An exposed aromatic ring among charged side chains poses a chemical problem: a binder has to cover a greasy patch while accommodating the acids and bases around it. The target here, a bacterial polymerase beta nucleotidyltransferase domain-containing protein, offered such a site on a helix and its adjoining loop. All structures and binding outcomes came from computational prediction, and none was measured.

Target sequence: MKNIEDLKRFLISTFPEEEIILFGSRARGDASQHSDIDVAIRGKEKLKRALAEARFVIEESRLPYKVDLVDLSQAPYLETVIEKEGVVWH

Starting minibinder, 83 residues: SVEDTLRFHKNKFDGAERIAQDIAELGEDAERSGDPEEIEVVREYTARPARLMRTLTRDHREELRNNPEFRREVRRYGLDFLN

The two are predicted to dock like this:
Amino acid sequence: MKNIEDLKRFLISTFPEEEIILFGSRARGDASQHSDIDVAIRGKEKLKRALAEARFVIEESRLPYKVDLVDLSQAPYLETVIEKEGVVWH
Amino acid sequence: SVEDTLRFHKNKFDGAERIAQDIAELGEDAERSGDPEEIEVVREYTARPARLMRTLTRDHREELRNNPEFRREVRRYGLDFLN
Repeated sequence: MKNIEDLKRFLISTFPEEEIILFGSRARGDASQHSDIDVAIRGKEKLKRALAEARFVIEESRLPYKVDLVDLSQAPYLETVIEKEGVVWH
Repeated sequence: SVEDTLRFHKNKFDGAERIAQDIAELGEDAERSGDPEEIEVVREYTARPARLMRTLTRDHREELRNNPEFRREVRRYGLDFLN
């Protein structure tokens, strides 16, 4: 995994039943080449283990970006942000 | 560039720290549940942060050894703990 498109494919394969939403500067269009990749996962089931596994795979990879994976059920305050600027990946 | 390399190392070590926090939280949940199977799963899972840290440490030491500009800048990035 070396780029954002690889990351998107990985997350879709890992969370096939969940919504995957890009937010933050890359969703707003004001990101620099070094900006974090902020991604929210919205699902009905407990995601804690799946998110930990996804973070392991990401950190074991050559992806040069910091990735922030967020379980929206644990971060309801982000729903306003997602509504205003979210870019649906899945 | 050396800045990109320093940023990459910084980001990877930060990520490893977050993964350690994930494991601690999973462990607490498993202990709270009292389910022996859940506890065993988390125990087997704890080896991954150690392997990741070994890989990151090896790569960091290699860069310190081979890149004088990287050596000069590691303190500024809070990465001077492995020299």

The starting binder laid two helices across the site. Its Ile19, Ile23, Tyr45, Arg48 and Pro49 surrounded the target's Phe56, while its Asp14, Asp22 and Asp29 paired with the target's Lys66, Arg55 and Lys48, respectively. Each mutant was compared with the parent sequence, meaning the best design up to that point.

The combination of R18W, Y45H and R48P was predicted to be severely damaging. In the parent, binder Arg18 lay against target Arg55, binder Tyr45 hydrogen-bonded to target Glu53, and binder Arg48 paired with target Glu53 and Glu60. The mutant could not be placed reliably. Proline removes that charge and may have distorted the second helix, but no edit could be blamed individually.

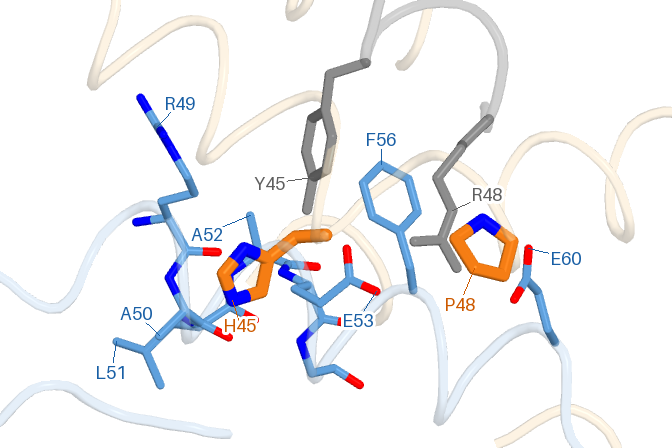
Y45H and R48P laid onto the parent's pose near target Glu53, Phe56 and Glu60, with old side chains gray, new ones orange and target residues blue. Dashes in these pictures mark polar contacts in a single prediction; the text follows the consensus of the predictions, so the two can differ.

F8Y was predicted to impair binding. In the first helix, the new tyrosine kept the phenylalanine's packing against target Arg62 and Pro64 and added a hydrogen bond to Arg62. These contacts did not explain the decline.

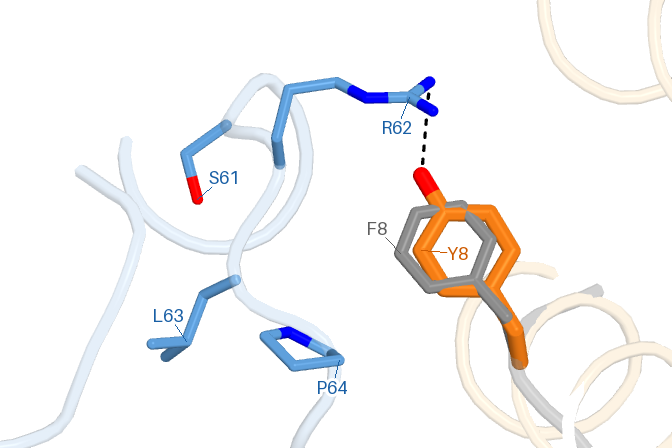
F8Y beside target Arg62 and Pro64.

Together, Y45F, L56I and V74H were predicted to be advantageous, and the mutant became the parent sequence. Without its hydroxyl, binder residue 45 gave up the hydrogen bond to target Glu53 and shifted its packing from target Phe56 to Arg49 and Glu53, whose aliphatic stems can suit a nonpolar ring. Binder Arg48 lost its salt bridges. Binder positions 56 and 74 made no lasting target contact, though indirect effects could not be excluded.

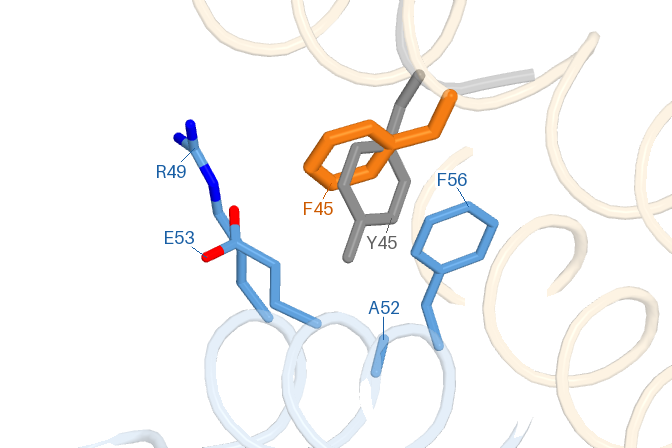
Y45F among target Arg49, Ala52, Glu53 and Phe56.

F8Y returned alongside P36E, and the pair was predicted to improve binding, so both edits were carried forward. Binder Tyr8 now rested on target Pro64 but not Arg62. Binder residue 36 stayed clear of the target, while nearby Glu38 gained a salt bridge to target Arg49. Since F8Y alone had fared poorly, the benefit may have come from P36E adjusting the second helix, or from the changed background.

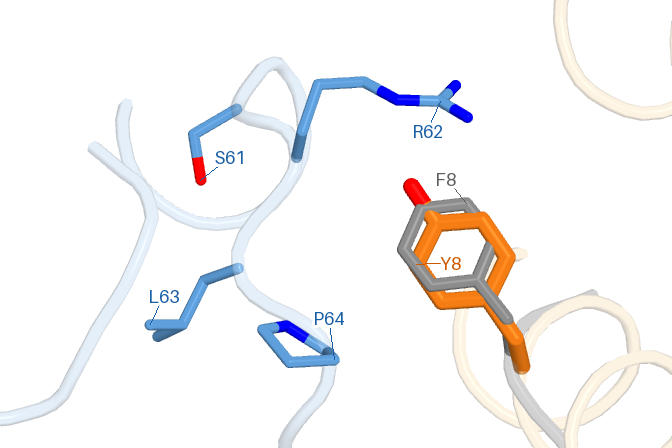
F8Y next to the target loop from Ser61 to Pro64.

A mutant carrying R7Y and L26I was predicted to be strongly deleterious. Binder Tyr7 still touched target His34 but lacked the arginine's hydrogen bond, and binder Ile26 kept target Lys48 while losing Arg49. The salt bridge from binder Lys12 to target Glu59 also disappeared, suggesting that the first helix sat differently.

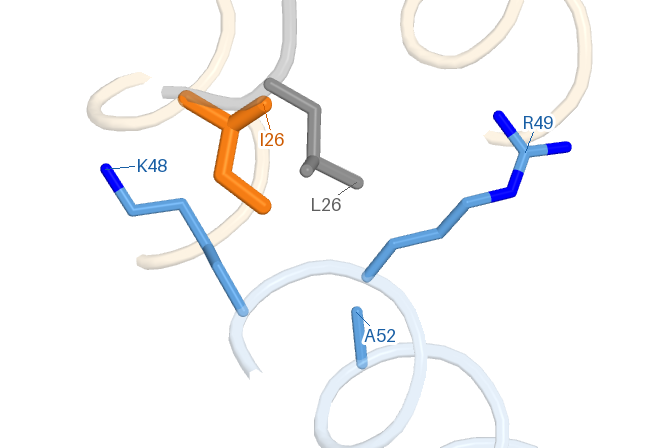
L26I facing target Lys48, Arg49 and Ala52.

G15A with I19T was predicted to impair binding severely, and no dependable pose emerged. In the parent, binder Gly15 only grazed target Glu59, and binder Ile19 lay against target Arg55 and Phe56. A smaller, polar threonine would cover the ring less well and alanine might crowd a close approach, but their effects were not separated.

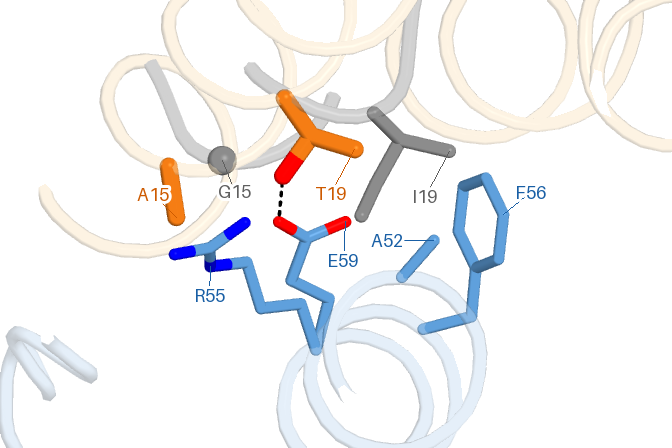
G15A and I19T opposite target Arg55, Phe56 and Glu59.

R18Q, F45K and R48I were jointly predicted to be highly damaging. Binder Gln18 removed a like-charge pairing with target Arg55, but also most of the packing there. Binder Lys45 left target Arg49 and Glu53 for Phe56, bringing a charge near the ring. Binder Ile48 still met Phe56 but could not form the salt bridge to Glu53 that Arg48 had regained in this parent.

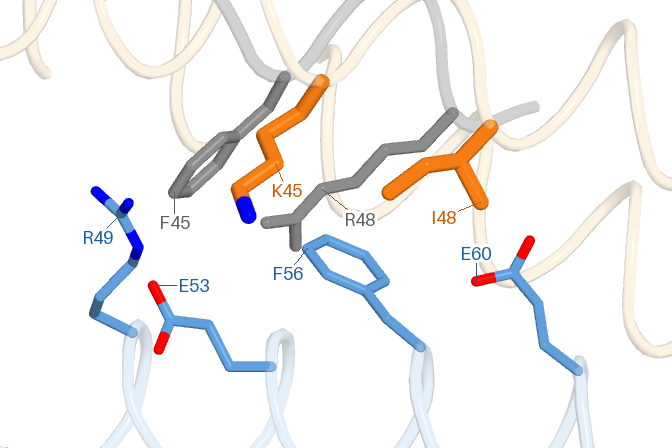
F45K and R48I around target Arg49, Glu53, Phe56 and Glu60.

K12R was predicted to be neutral and was not adopted. Binder Lys12 had paired with target Glu59 and donated hydrogen bonds to the backbone of Ile58, Glu59 and Ser61, where the target helix ends. The arginine instead lay against the like-charged target Arg62, and binder Asp4 replaced Arg7 against target His34. Why this rearrangement cost so little was unclear.

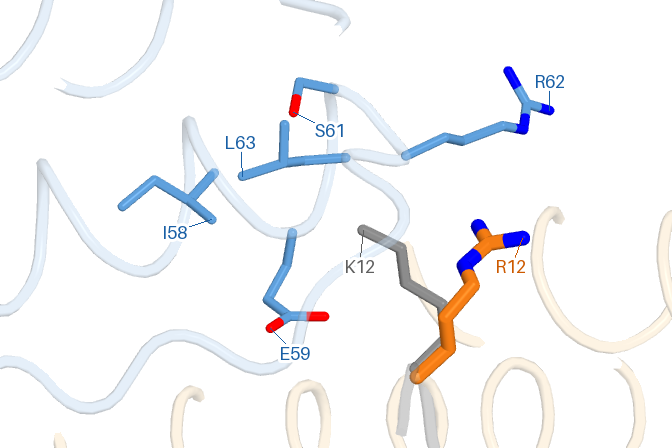
K12R near target Glu59, Ser61 and Arg62.

For K12Y, R48Q and R51K together, the prediction was strongly deleterious. Binder Tyr12 leaned on target Glu59 without the lysine's salt bridge or backbone bonds. In the second helix, Gln48 lost the pairing with target Glu53, and Lys51 did not keep the arginine's link to target Glu60. Binder Ile19 also left target Arg55 and Phe56, so both charge pairing and nonpolar cover suffered.

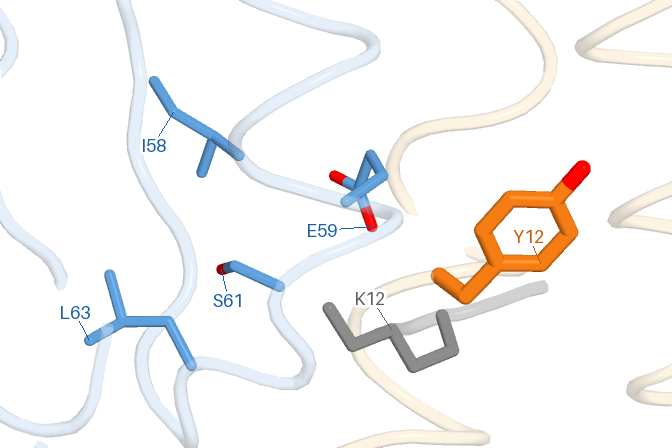
K12Y beside target Ile58, Glu59 and Ser61.

Pairing D4T with R51N was predicted to impair binding greatly. Binder residue 4 only brushed target His34 in either form. The short, neutral Asn51 lost the salt bridge to target Glu60, although binder Arg48 took up that partner. Binder Arg7 lost its hydrogen bond to His34 and binder Arg18 left target Arg55, so the cause may have been spread across the interface.

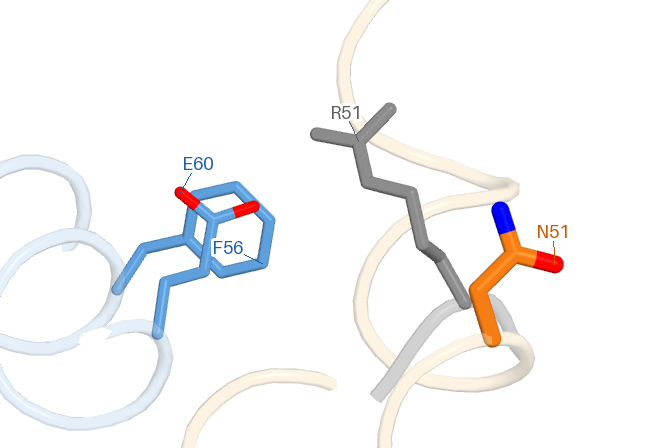
R51N near target Phe56 and Glu60.

D14G combined with E38I was predicted to be very damaging, leaving no trustworthy pose. In the parent, binder Asp14 had only a glancing contact with target Lys66, while binder Glu38 paired with target Arg49. Both edits removed acids facing basic residues, and glycine may also have loosened the first helix.

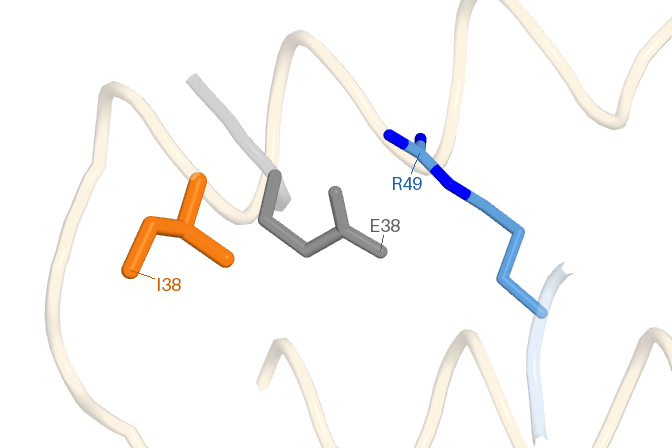
E38I laid onto the parent's pose beside target Arg49.

The N11L and K12N mutant was predicted to be strongly deleterious. Binder Leu11 extended the asparagine's packing on target Lys66 to Pro64 and Tyr65. Binder Asn12, shorter than lysine and uncharged, scarcely reached target Glu59 and Arg62 and lost the backbone bonds. The added nonpolar contact apparently could not compensate, though neither edit was tried alone.

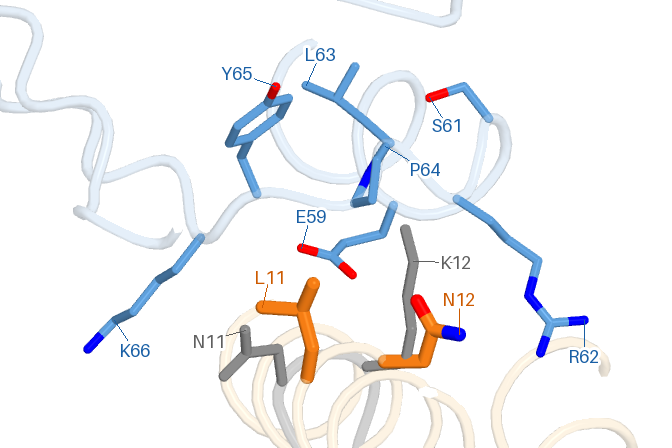
N11L and K12N along the target from Glu59 to Lys66.

On its own, L26I was predicted to impair binding. Like leucine, binder Ile26 lay against target Lys48 and Arg49, so the contacts offered little explanation; a beta-branched side chain may suit this helical position less well. The decline was smaller than with R7Y included, implying that R7Y had added a cost.

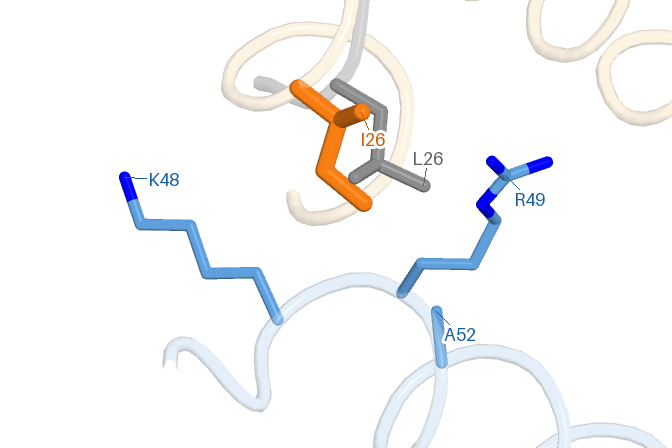
L26I against target Lys48, Arg49 and Ala52.

The single edit G15Y was predicted to be severely damaging. Binder Gly15 had sat just within reach of target Glu59, and with tyrosine there the complex could not be modelled confidently. The likely reason was a lack of room between the helices for a ring.

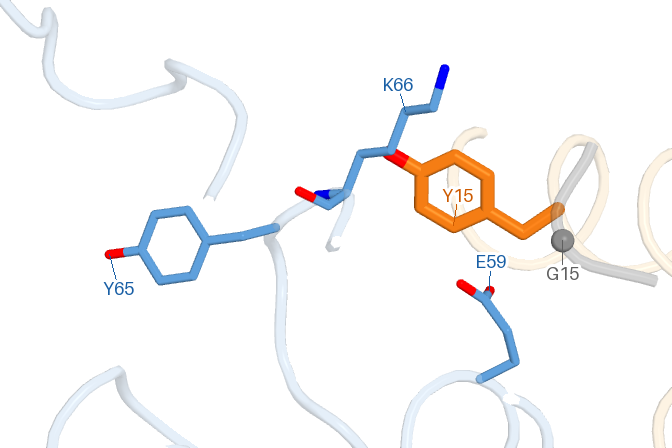
G15Y near target Glu59, Tyr65 and Lys66.

G15F with E38D was predicted to impair binding drastically, again without a credible pose. Aspartate kept the charge that binder Glu38 had offered target Arg49, but with less reach. Crowding by binder Phe15 near target Glu59 seemed the simpler explanation, since every mutant replacing this glycine had lost its pose.

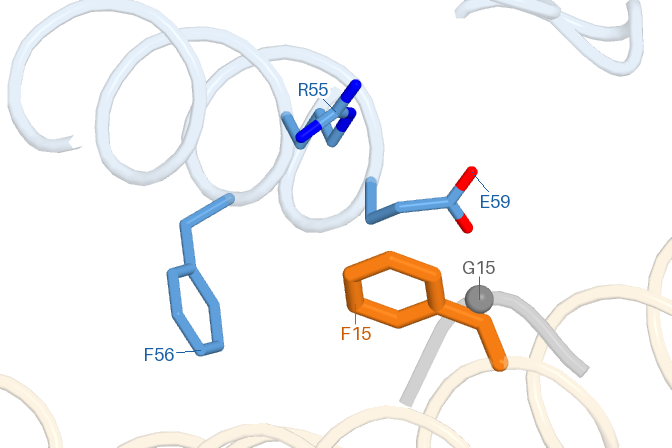
G15F facing target Arg55, Phe56 and Glu59.

P49F was predicted to be highly beneficial and was kept. In the parent, binder Pro49 no longer held any stable target contact, whereas the phenylalanine packed directly against target Phe56. Binder Ile19, Asp22 and Phe45 gained packing on target Glu59, Arg55 and Ala52, respectively, although the salt bridges from binder Glu38 and Arg51 were lost. The edit probably covered the target's ring more fully, and removing a proline may also have regularized the second helix.

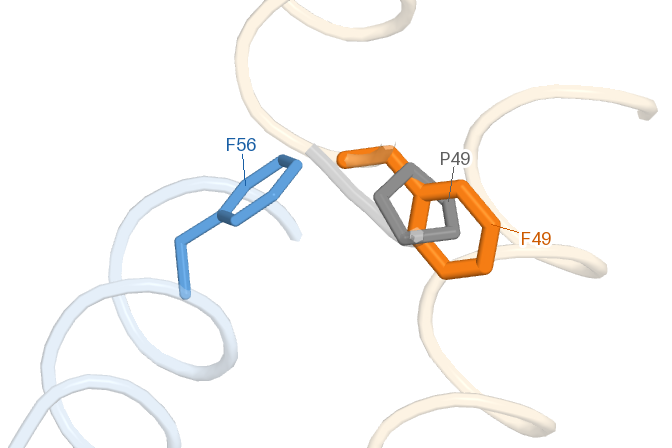
P49F beside target Phe56.

That mutant was the best design overall, carrying F8Y, P36E, Y45F, P49F, L56I and V74H. Its interface was modelled with confidence, and it was predicted to bind far better than the starting design.

Final sequence: SVEDTLRYHKNKFDGAERIAQDIAELGEDAERSGDEEEIEVVREFTARFARLMRTITRDHREELRNNPEFRREHRRYGLDFLN

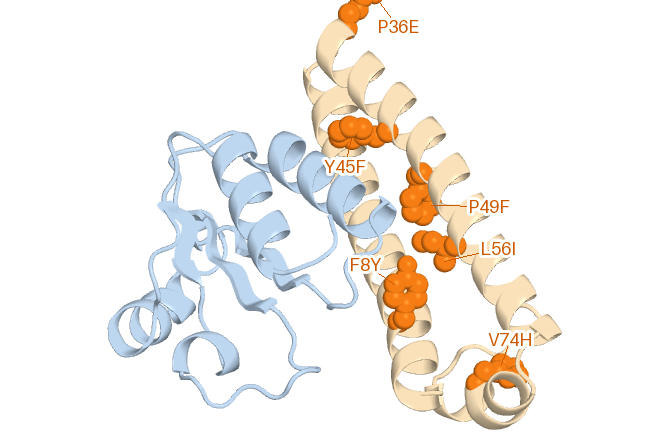
The whole final complex, with the target pale blue, the binder pale orange and side chains that differ from the start shown as orange spheres.

Overall, the predictions favored a nonpolar enclosure around target Phe56, formed by binder Ile19, Ile23, Phe45, Phe49 and Leu52, with the ring at position 49 giving the clearest gain. They also favored glycine at binder position 15 and leucine over isoleucine at 26.

Around this core, the favored design matched the target's charges. Binder Asp14, Asp22, Asp29 and Glu37 met target Lys66, Arg55, Lys48 and Arg49, respectively, and binder Arg48 met target Glu53 and Glu60. A long basic side chain suited binder position 12, with lysine capping the target helix and arginine tolerated. Binder Arg7 and Tyr8 engaged target His34 and the loop at Pro64.

The predictions argued most directly against bulk at binder position 15. Less certainly, because the edits came in groups, they disfavored polar replacements at binder positions 19 and 45, tyrosine at 7, and loss of the positive charge at 12 or 48.